# Swapping side chains on a minibinder for phage tail assembly chaperone G

Exposed leucines lay among glutamates and glutamines at this site, so a binder had to cover greasy surface without leaving the neighbouring polar groups short of partners. The target was phage tail assembly chaperone G from the Bacillus subtilis group, and the binder was a 90-residue minibinder. All structures and effects on binding here were computed rather than measured.

Target sequence: MIEIKLRINGEDKEFTQDFVPLTLHKKALELEKYAATVNANDVEEMDKLLDKRFSLITAAFDKQFTKDELKKGFNALTAKDTFYDIIYVGLLNHPTREEIKELESKQADELGKLIAKAMETNQNN

Starting binder: MSRAERELREALEIVEKEIEKIERSQSSTATGIKEFKDIKKDVKARFRRAGLREYDQLFENSGFPHVKREQLRLLKTVRIALEFQLAMRS

Predicted starting complex, target first:
Amino acid sequence: MIEIKLRINGEDKEFTQDFVPLTLHKKALELEKYAATVNANDVEEMDKLLDKRFSLITAAFDKQFTKDELKKGFNALTAKDTFYDIIYVGLLNHPTREEIKELESKQADELGKLIAKAMETNQNN
Amino acid sequence: MSRAERELREALEIVEKEIEKIERSQSSTATGIKEFKDIKKDVKARFRRAGLREYDQLFENSGFPHVKREQLRLLKTVRIALEFQLAMRS
């Protein structure tokens, strides 16, 4: 299930979608291939990438809102997380933001143990 | 300079170059999975040749090798380990 909150006509509205056809998974992969070629320092290329992402999201929600409503109602302060949750987690099966935090914490603990052990050995020399 | 120190300095250059390359991409899906795996194997082998086999666990798969953020997480953790080990040898 994917979800998004948009402000439309001054009101916060929440949309959900629990069915995403396989053709949208393919489109998401094609968009990722395109994104890999984009120059981050080129404003026009970045704007085009953003527009393609809006089109993909509108299609993923089966046009429950228009692309213009998405552009106007999308919270810029949470945009990066919202894109990640819909496109990468929902359409491309990337790890959730929570799973990432757990993996990061586990790896930090492992590195910390290695550092602590190395410092103990160095103190005895 | 010892062989161990040389292996670690070269590993650090490899890891830093790969982090920079991956960070330039606007895709969150990694496109160079084979290249990433080859670099991971090479750097792991350099740790072993430097006598640091206990660091093998930092190279374990996360289950998400196709995810850019996961490739970066592994590389950045390894970078910290390399910087620490080189500092201990200076």

At the start, binder loop residues 26 to 29 lay around the target's Glu32. The binder's third and fourth helices met a target helix bearing Gln107, Leu111 and Leu114, and the loop between them reached the target's His94 and Pro95.

## 1. Thr29 to Ser

The binder's loop residue Thr29 hydrogen-bonded to target Glu32 and His94. In terms of predicted binding, Ser was neither a gain nor a loss, and the start remained the running best. Ser kept the His94 bond and the backbone bond to Glu32, suggesting that the lost side-chain bond to Glu32 mattered little.

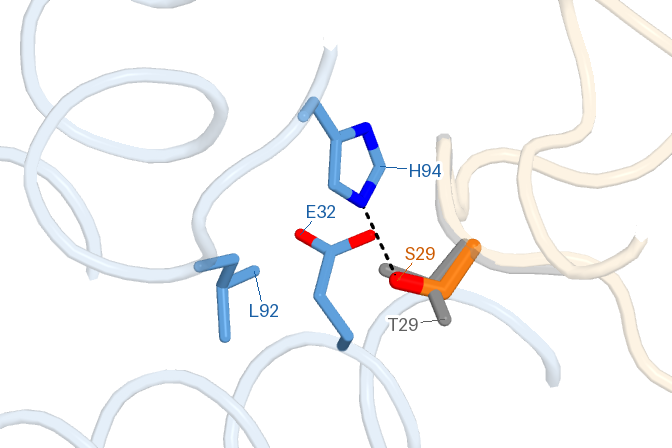
Thr29 to Ser, with the old side chain gray, the new one orange, and target Glu32, Leu92 and His94 blue. Dashes in these pictures mark polar contacts in a single prediction; the description keeps to bonds found in a majority of the models.

## 2. Gln26 to Leu

In the same loop, Gln26 rested against target Ala35, Val38, Ala40 and Met46, its backbone bonded to Arg53. The Leu variant was predicted to be a weaker binder and was dropped. It could not be placed reliably on the target, so no contacts explained why this greasy patch did not favor leucine.

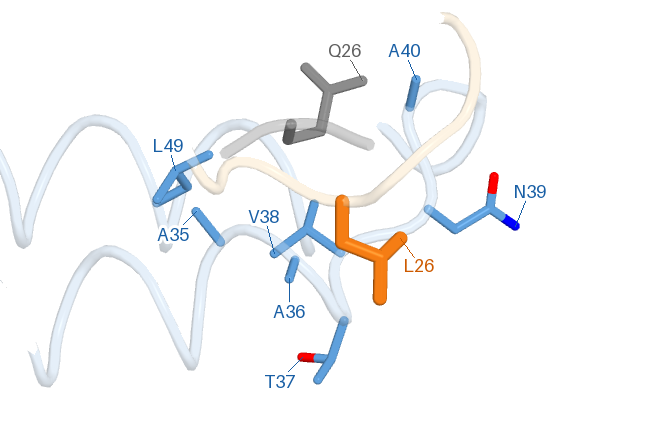
Gln26 to Leu, laid onto the earlier pose, with target Ala35 through Ala40 and Leu49.

## 3. Ile80 to Trp

Ile80, on the binder's fourth helix, touched target Leu111. With Trp there, the computed result was a loss of binding, so Ile stayed. No trustworthy pose emerged; the indole may have been too bulky to fit between the helices.

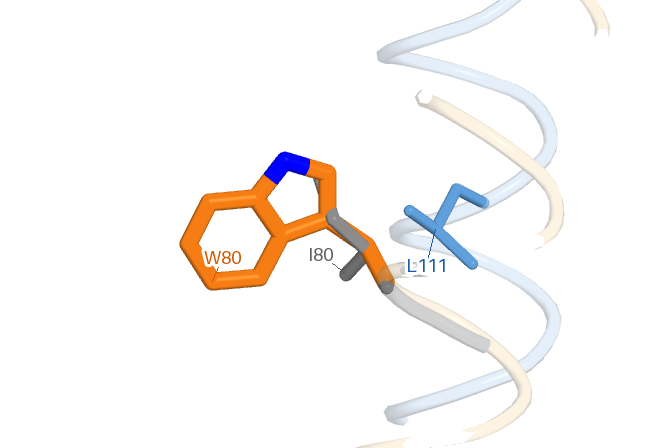
Ile80 to Trp, with target Leu111.

## 4. Gln57 to Ser

Gln57, on the binder's third helix, only grazed target Glu110 and Leu114. Once Ser was swapped in, binding was expected to be better, and this became the running best. Ser57 sat against Glu110 and hydrogen-bonded to it. A short hydroxyl side chain probably met the carboxylate at less cost in flexibility than a long amide could.

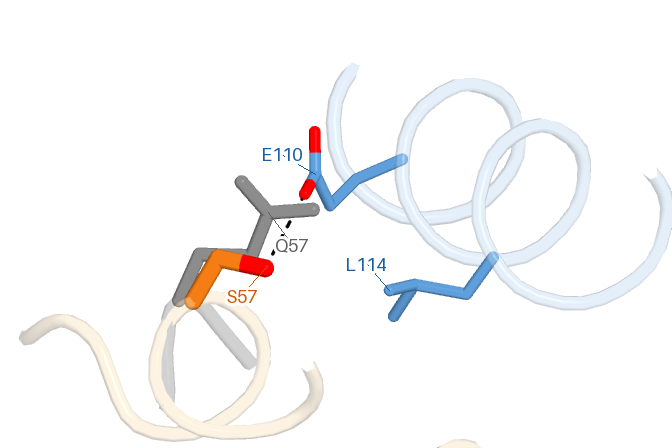
Gln57 to Ser, with target Glu110 and Leu114.

## 5. Glu70 to Ala

Glu70, on the binder's fourth helix, brushed target Ile100 and Leu103. For modelled binding, Ala was an improvement and was carried forward. Ala70 itself hardly reached Leu103, but the binder's Asn61 backbone gained a bond to target Gln107 as binder Arg73 lost its own. Removing a charge beside hydrophobic residues, in an acidic stretch of the target, may have helped, as may alanine's liking for helices.

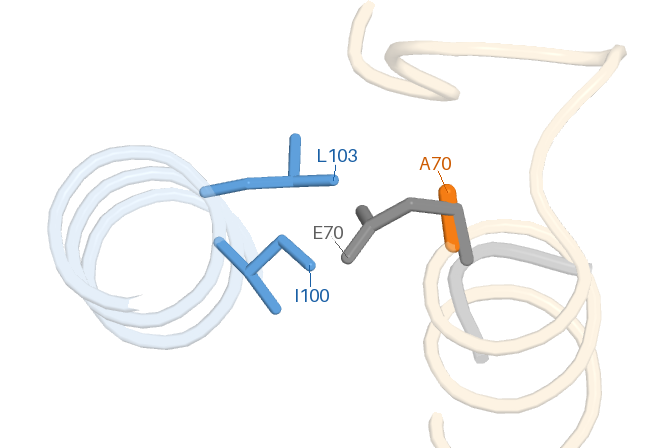
Glu70 to Ala, with target Ile100 and Leu103.

## 6. Gln26 to Trp

The binder's Gln26 again lay against target Ala35, Val38, Ala40 and Met46. The Trp variant was no different from the running best in predicted binding, so Gln stayed. Trp met target Met46, Leu49 and Lys80, with backbone bonds to Arg53 and Tyr88, apparently trading one set of contacts for another of similar worth.

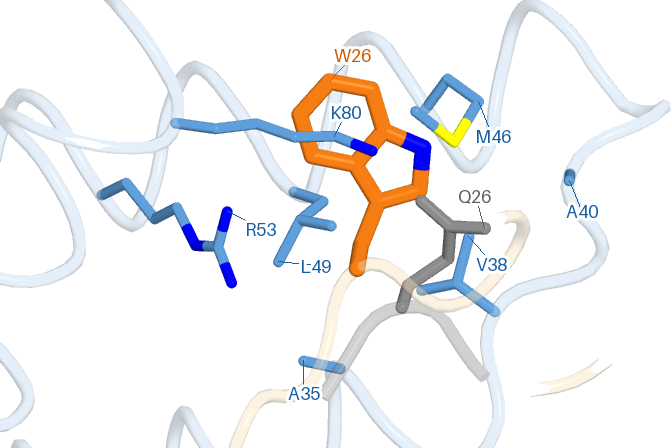
Gln26 to Trp, with target Ala35, Val38, Ala40, Met46, Leu49, Arg53 and Lys80.

## 7. Tyr55 to Trp

Tyr55, on the binder's third helix, leaned on target Leu114. Taking on Trp brought no real change in computed binding, and Tyr was retained. The larger ring also reached target Ile115, while binder Glu54 left Leu114 for a salt bridge with target Lys117. The gains and losses may have cancelled.

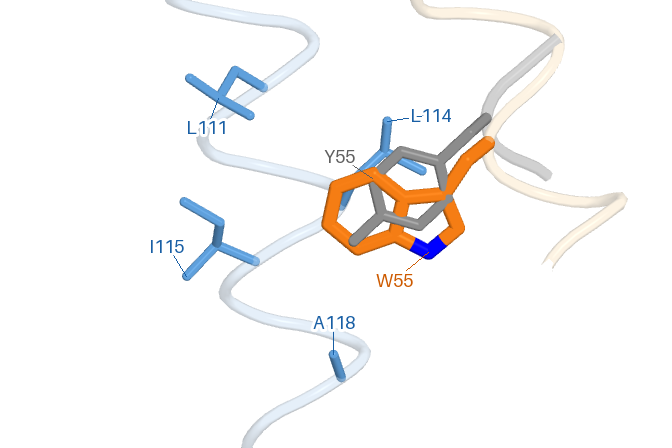
Tyr55 to Trp, with target Leu111, Leu114, Ile115 and Ala118.

## 8. Thr29 to His

The binder's Thr29 still bridged target Glu32 and His94. With His in its place, binding was expected to be comparable, and the swap was not kept. His29 lay against His94 and bonded to it but let go of Glu32, which suggested that this position's hold on the glutamate was dispensable.

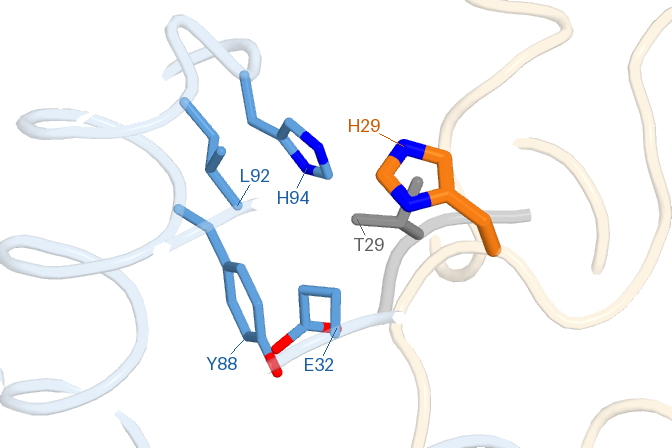
Thr29 to His, with target Glu32, Tyr88, Leu92 and His94.

## 9. Thr29 to Ser

This step repeated the Ser swap with Ser57 and Ala70 now in the binder, where Thr29 bonded to target Glu32 and His94. Predicted binding showed neither gain nor loss, so Thr stayed. This time Ser only skimmed target Glu32, Tyr88, Leu92 and His94, another hint that the bonds at position 29 contributed little.

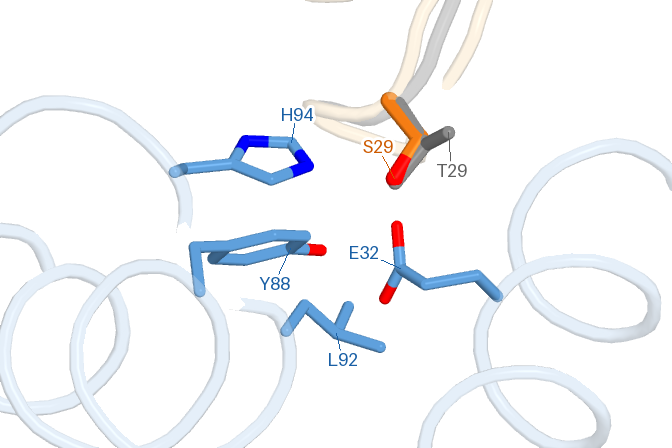
Thr29 to Ser, with target Glu32, Tyr88, Leu92 and His94.

## 10. Ser28 to Gly

The binder's loop residue Ser28 touched target Tyr88 and made backbone hydrogen bonds to it and to Glu32. The Gly variant was a stronger predicted binder and became the running best. Both bonds survived and no contact was added, so contacts alone did not explain the gain. Perhaps the loop settled more easily without the hydroxyl.

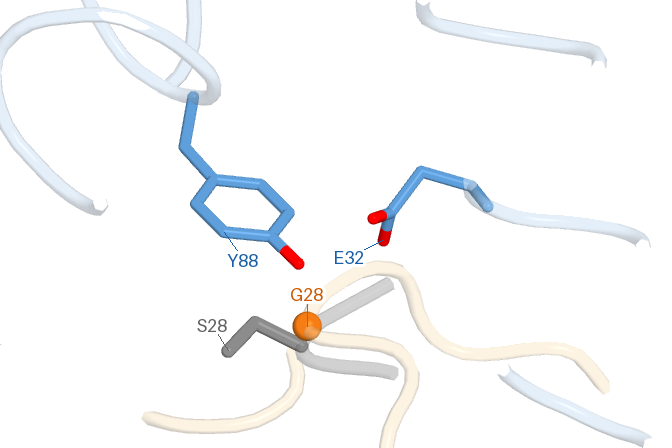
Ser28 to Gly, with target Glu32 and Tyr88.

## 11. Leu74 to Thr

Leu74, on the binder's fourth helix, made glancing contact with target Gln107. Putting Thr there left modelled binding about unchanged, and Leu stayed. Thr hydrogen-bonded to Gln107, but the binder's Asn61 backbone lost its bond to that residue, so one partner seemingly just replaced another.

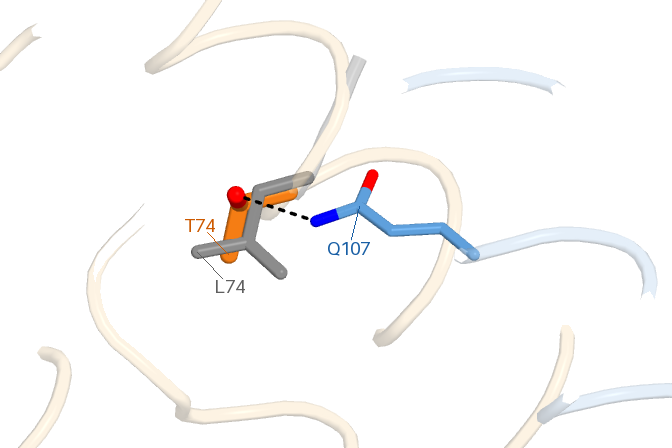
Leu74 to Thr, with target Gln107.

## 12. Leu74 to Tyr

The same binder leucine, at the fringe of target Gln107, was next swapped for Tyr. Binding was expected to be comparable, and the running best stood. The ring engaged Gln107 no more closely. Binder Leu58 lost its contacts with target Glu110, Leu111 and Leu114, and why that carried no evident cost was unclear.

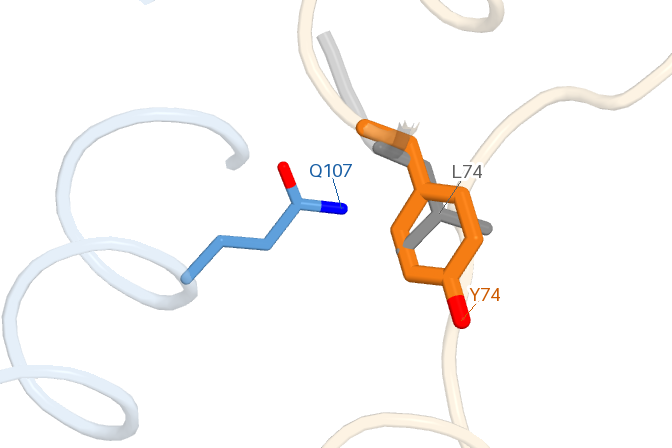
Leu74 to Tyr, with target Gln107.

## 13. Arg69 to Lys

Arg69, on the binder's fourth helix, now formed a salt bridge with target Asp81 and touched Tyr84. In computed binding, Lys was neither an advance nor a setback, and Arg was kept. Lys lay against target Tyr84 and Ile100 without the bridge, which was therefore probably worth little, as exposed ion pairs often are.

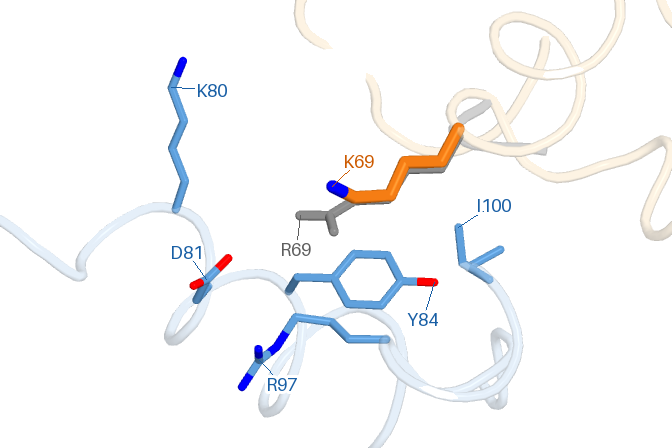
Arg69 to Lys, with target Lys80, Asp81, Tyr84, Arg97 and Ile100.

## 14. Leu58 to His

Leu58, on the binder's third helix, nestled among target Glu110, Leu111 and Leu114. The His variant was predicted to bind more weakly and was discarded. His touched only target Gln107, and binder Thr77 came away from Leu111. A polar imidazole was presumably a poor match for the two target leucines.

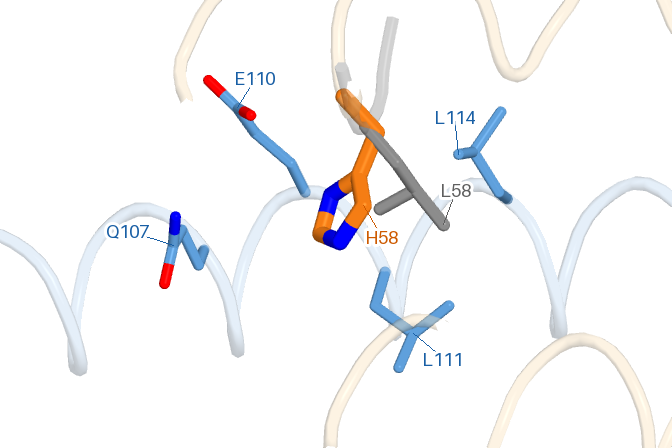
Leu58 to His, with target Gln107, Glu110, Leu111 and Leu114.

## 15. Phe64 to Asp

Phe64, in the loop between the binder's third and fourth helices, covered target Pro95. Taking on Asp resulted in a loss of predicted binding, so Phe stayed. Asp found no lasting partner, and binder Thr29 lost its bonds to target Glu32. Aromatic rings stack well on proline, and a small carboxylate likely could not replace that contact.

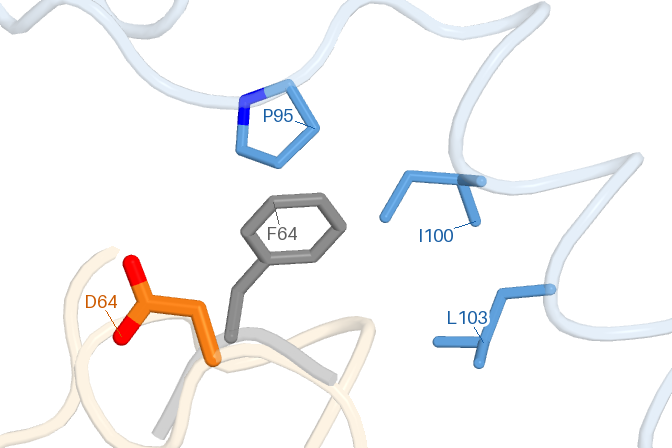
Phe64 to Asp, with target Pro95, Ile100 and Leu103.

## 16. Arg73 to Asn

Arg73, on the binder's fourth helix, lay against target Glu104. With Asn swapped in, binding was expected to be better, making a new running best. Asn kept that contact and hydrogen-bonded to target Gln107, while binder Phe64 and His66 reached target Glu99 and His94, respectively. The compact amide may have suited Gln107 and let the nearby loop draw closer.

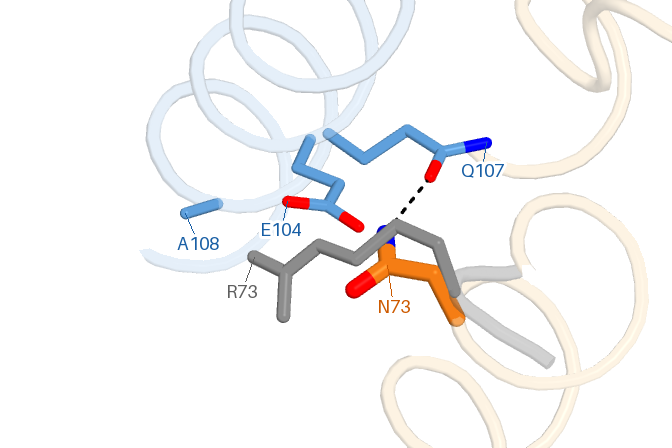
Arg73 to Asn, with target Glu104, Gln107 and Ala108.

## 17. Gly28 to Ala

The binder's Gly28 bonded through its backbone to target Glu32 and Tyr88. In terms of predicted binding, Ala was neither a gain nor a loss, and Gly remained. Ala kept the Tyr88 bond and touched target Tyr84 and Tyr88, possibly offsetting the backbone bonds to Glu32 that the loop gave up.

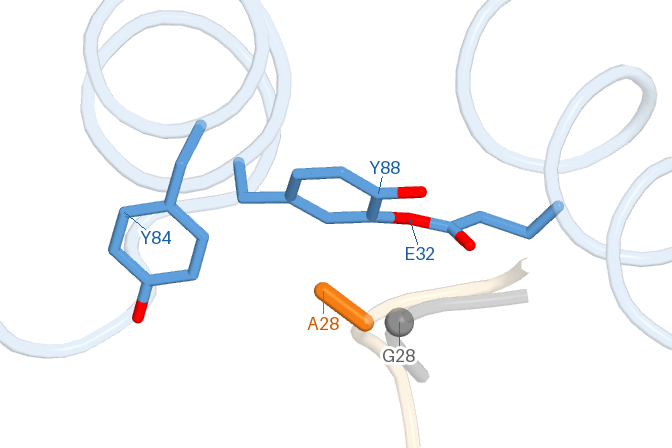
Gly28 to Ala, with target Glu32, Tyr84 and Tyr88.

## What this target wanted

The best design overall came from step 16 and carried Ser28 to Gly, Gln57 to Ser, Glu70 to Ala and Arg73 to Asn. Its predicted binding was far better than the start's, and its interface was modelled with confidence.

Final binder: MSRAERELREALEIVEKEIEKIERSQSGTATGIKEFKDIKKDVKARFRRAGLREYDSLFENSGFPHVKRAQLNLLKTVRIALEFQLAMRS

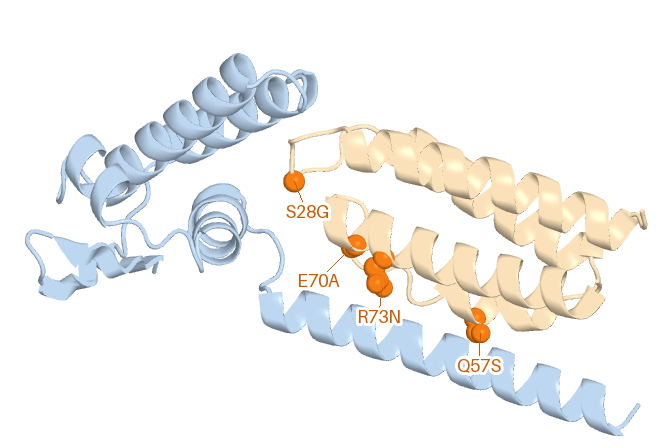
The final complex, with the target pale blue, the binder pale orange and side chains that differ from the start as orange spheres.

The predictions favored hydrophobic cover where the target was greasy: binder Leu58 and Ile80 on target Leu111, an aromatic ring at binder position 55 on Leu114, and binder Phe64 on Pro95. The binder's Phe84 and Met88 extended that cover around target Ala118, though neither was varied. Alongside, the predictions preferred short side chains to long ones, with binder Ser57 bonding to Glu110, Asn73 bonding to Gln107, and an uncharged Ala70 near Leu103.

In the binder loop at target Glu32, Ser27 supplied hydrogen bonds, and the predictions favored Gly or Ala at 28 and Gln or Trp at 26. Binder positions 29, 69 and 74 tolerated the swaps tried, even as polar bonds came and went. The choices to avoid, by these predictions, were Leu at 26, the bulk of Trp at 80, and polar or charged replacements such as His at 58 and Asp at 64.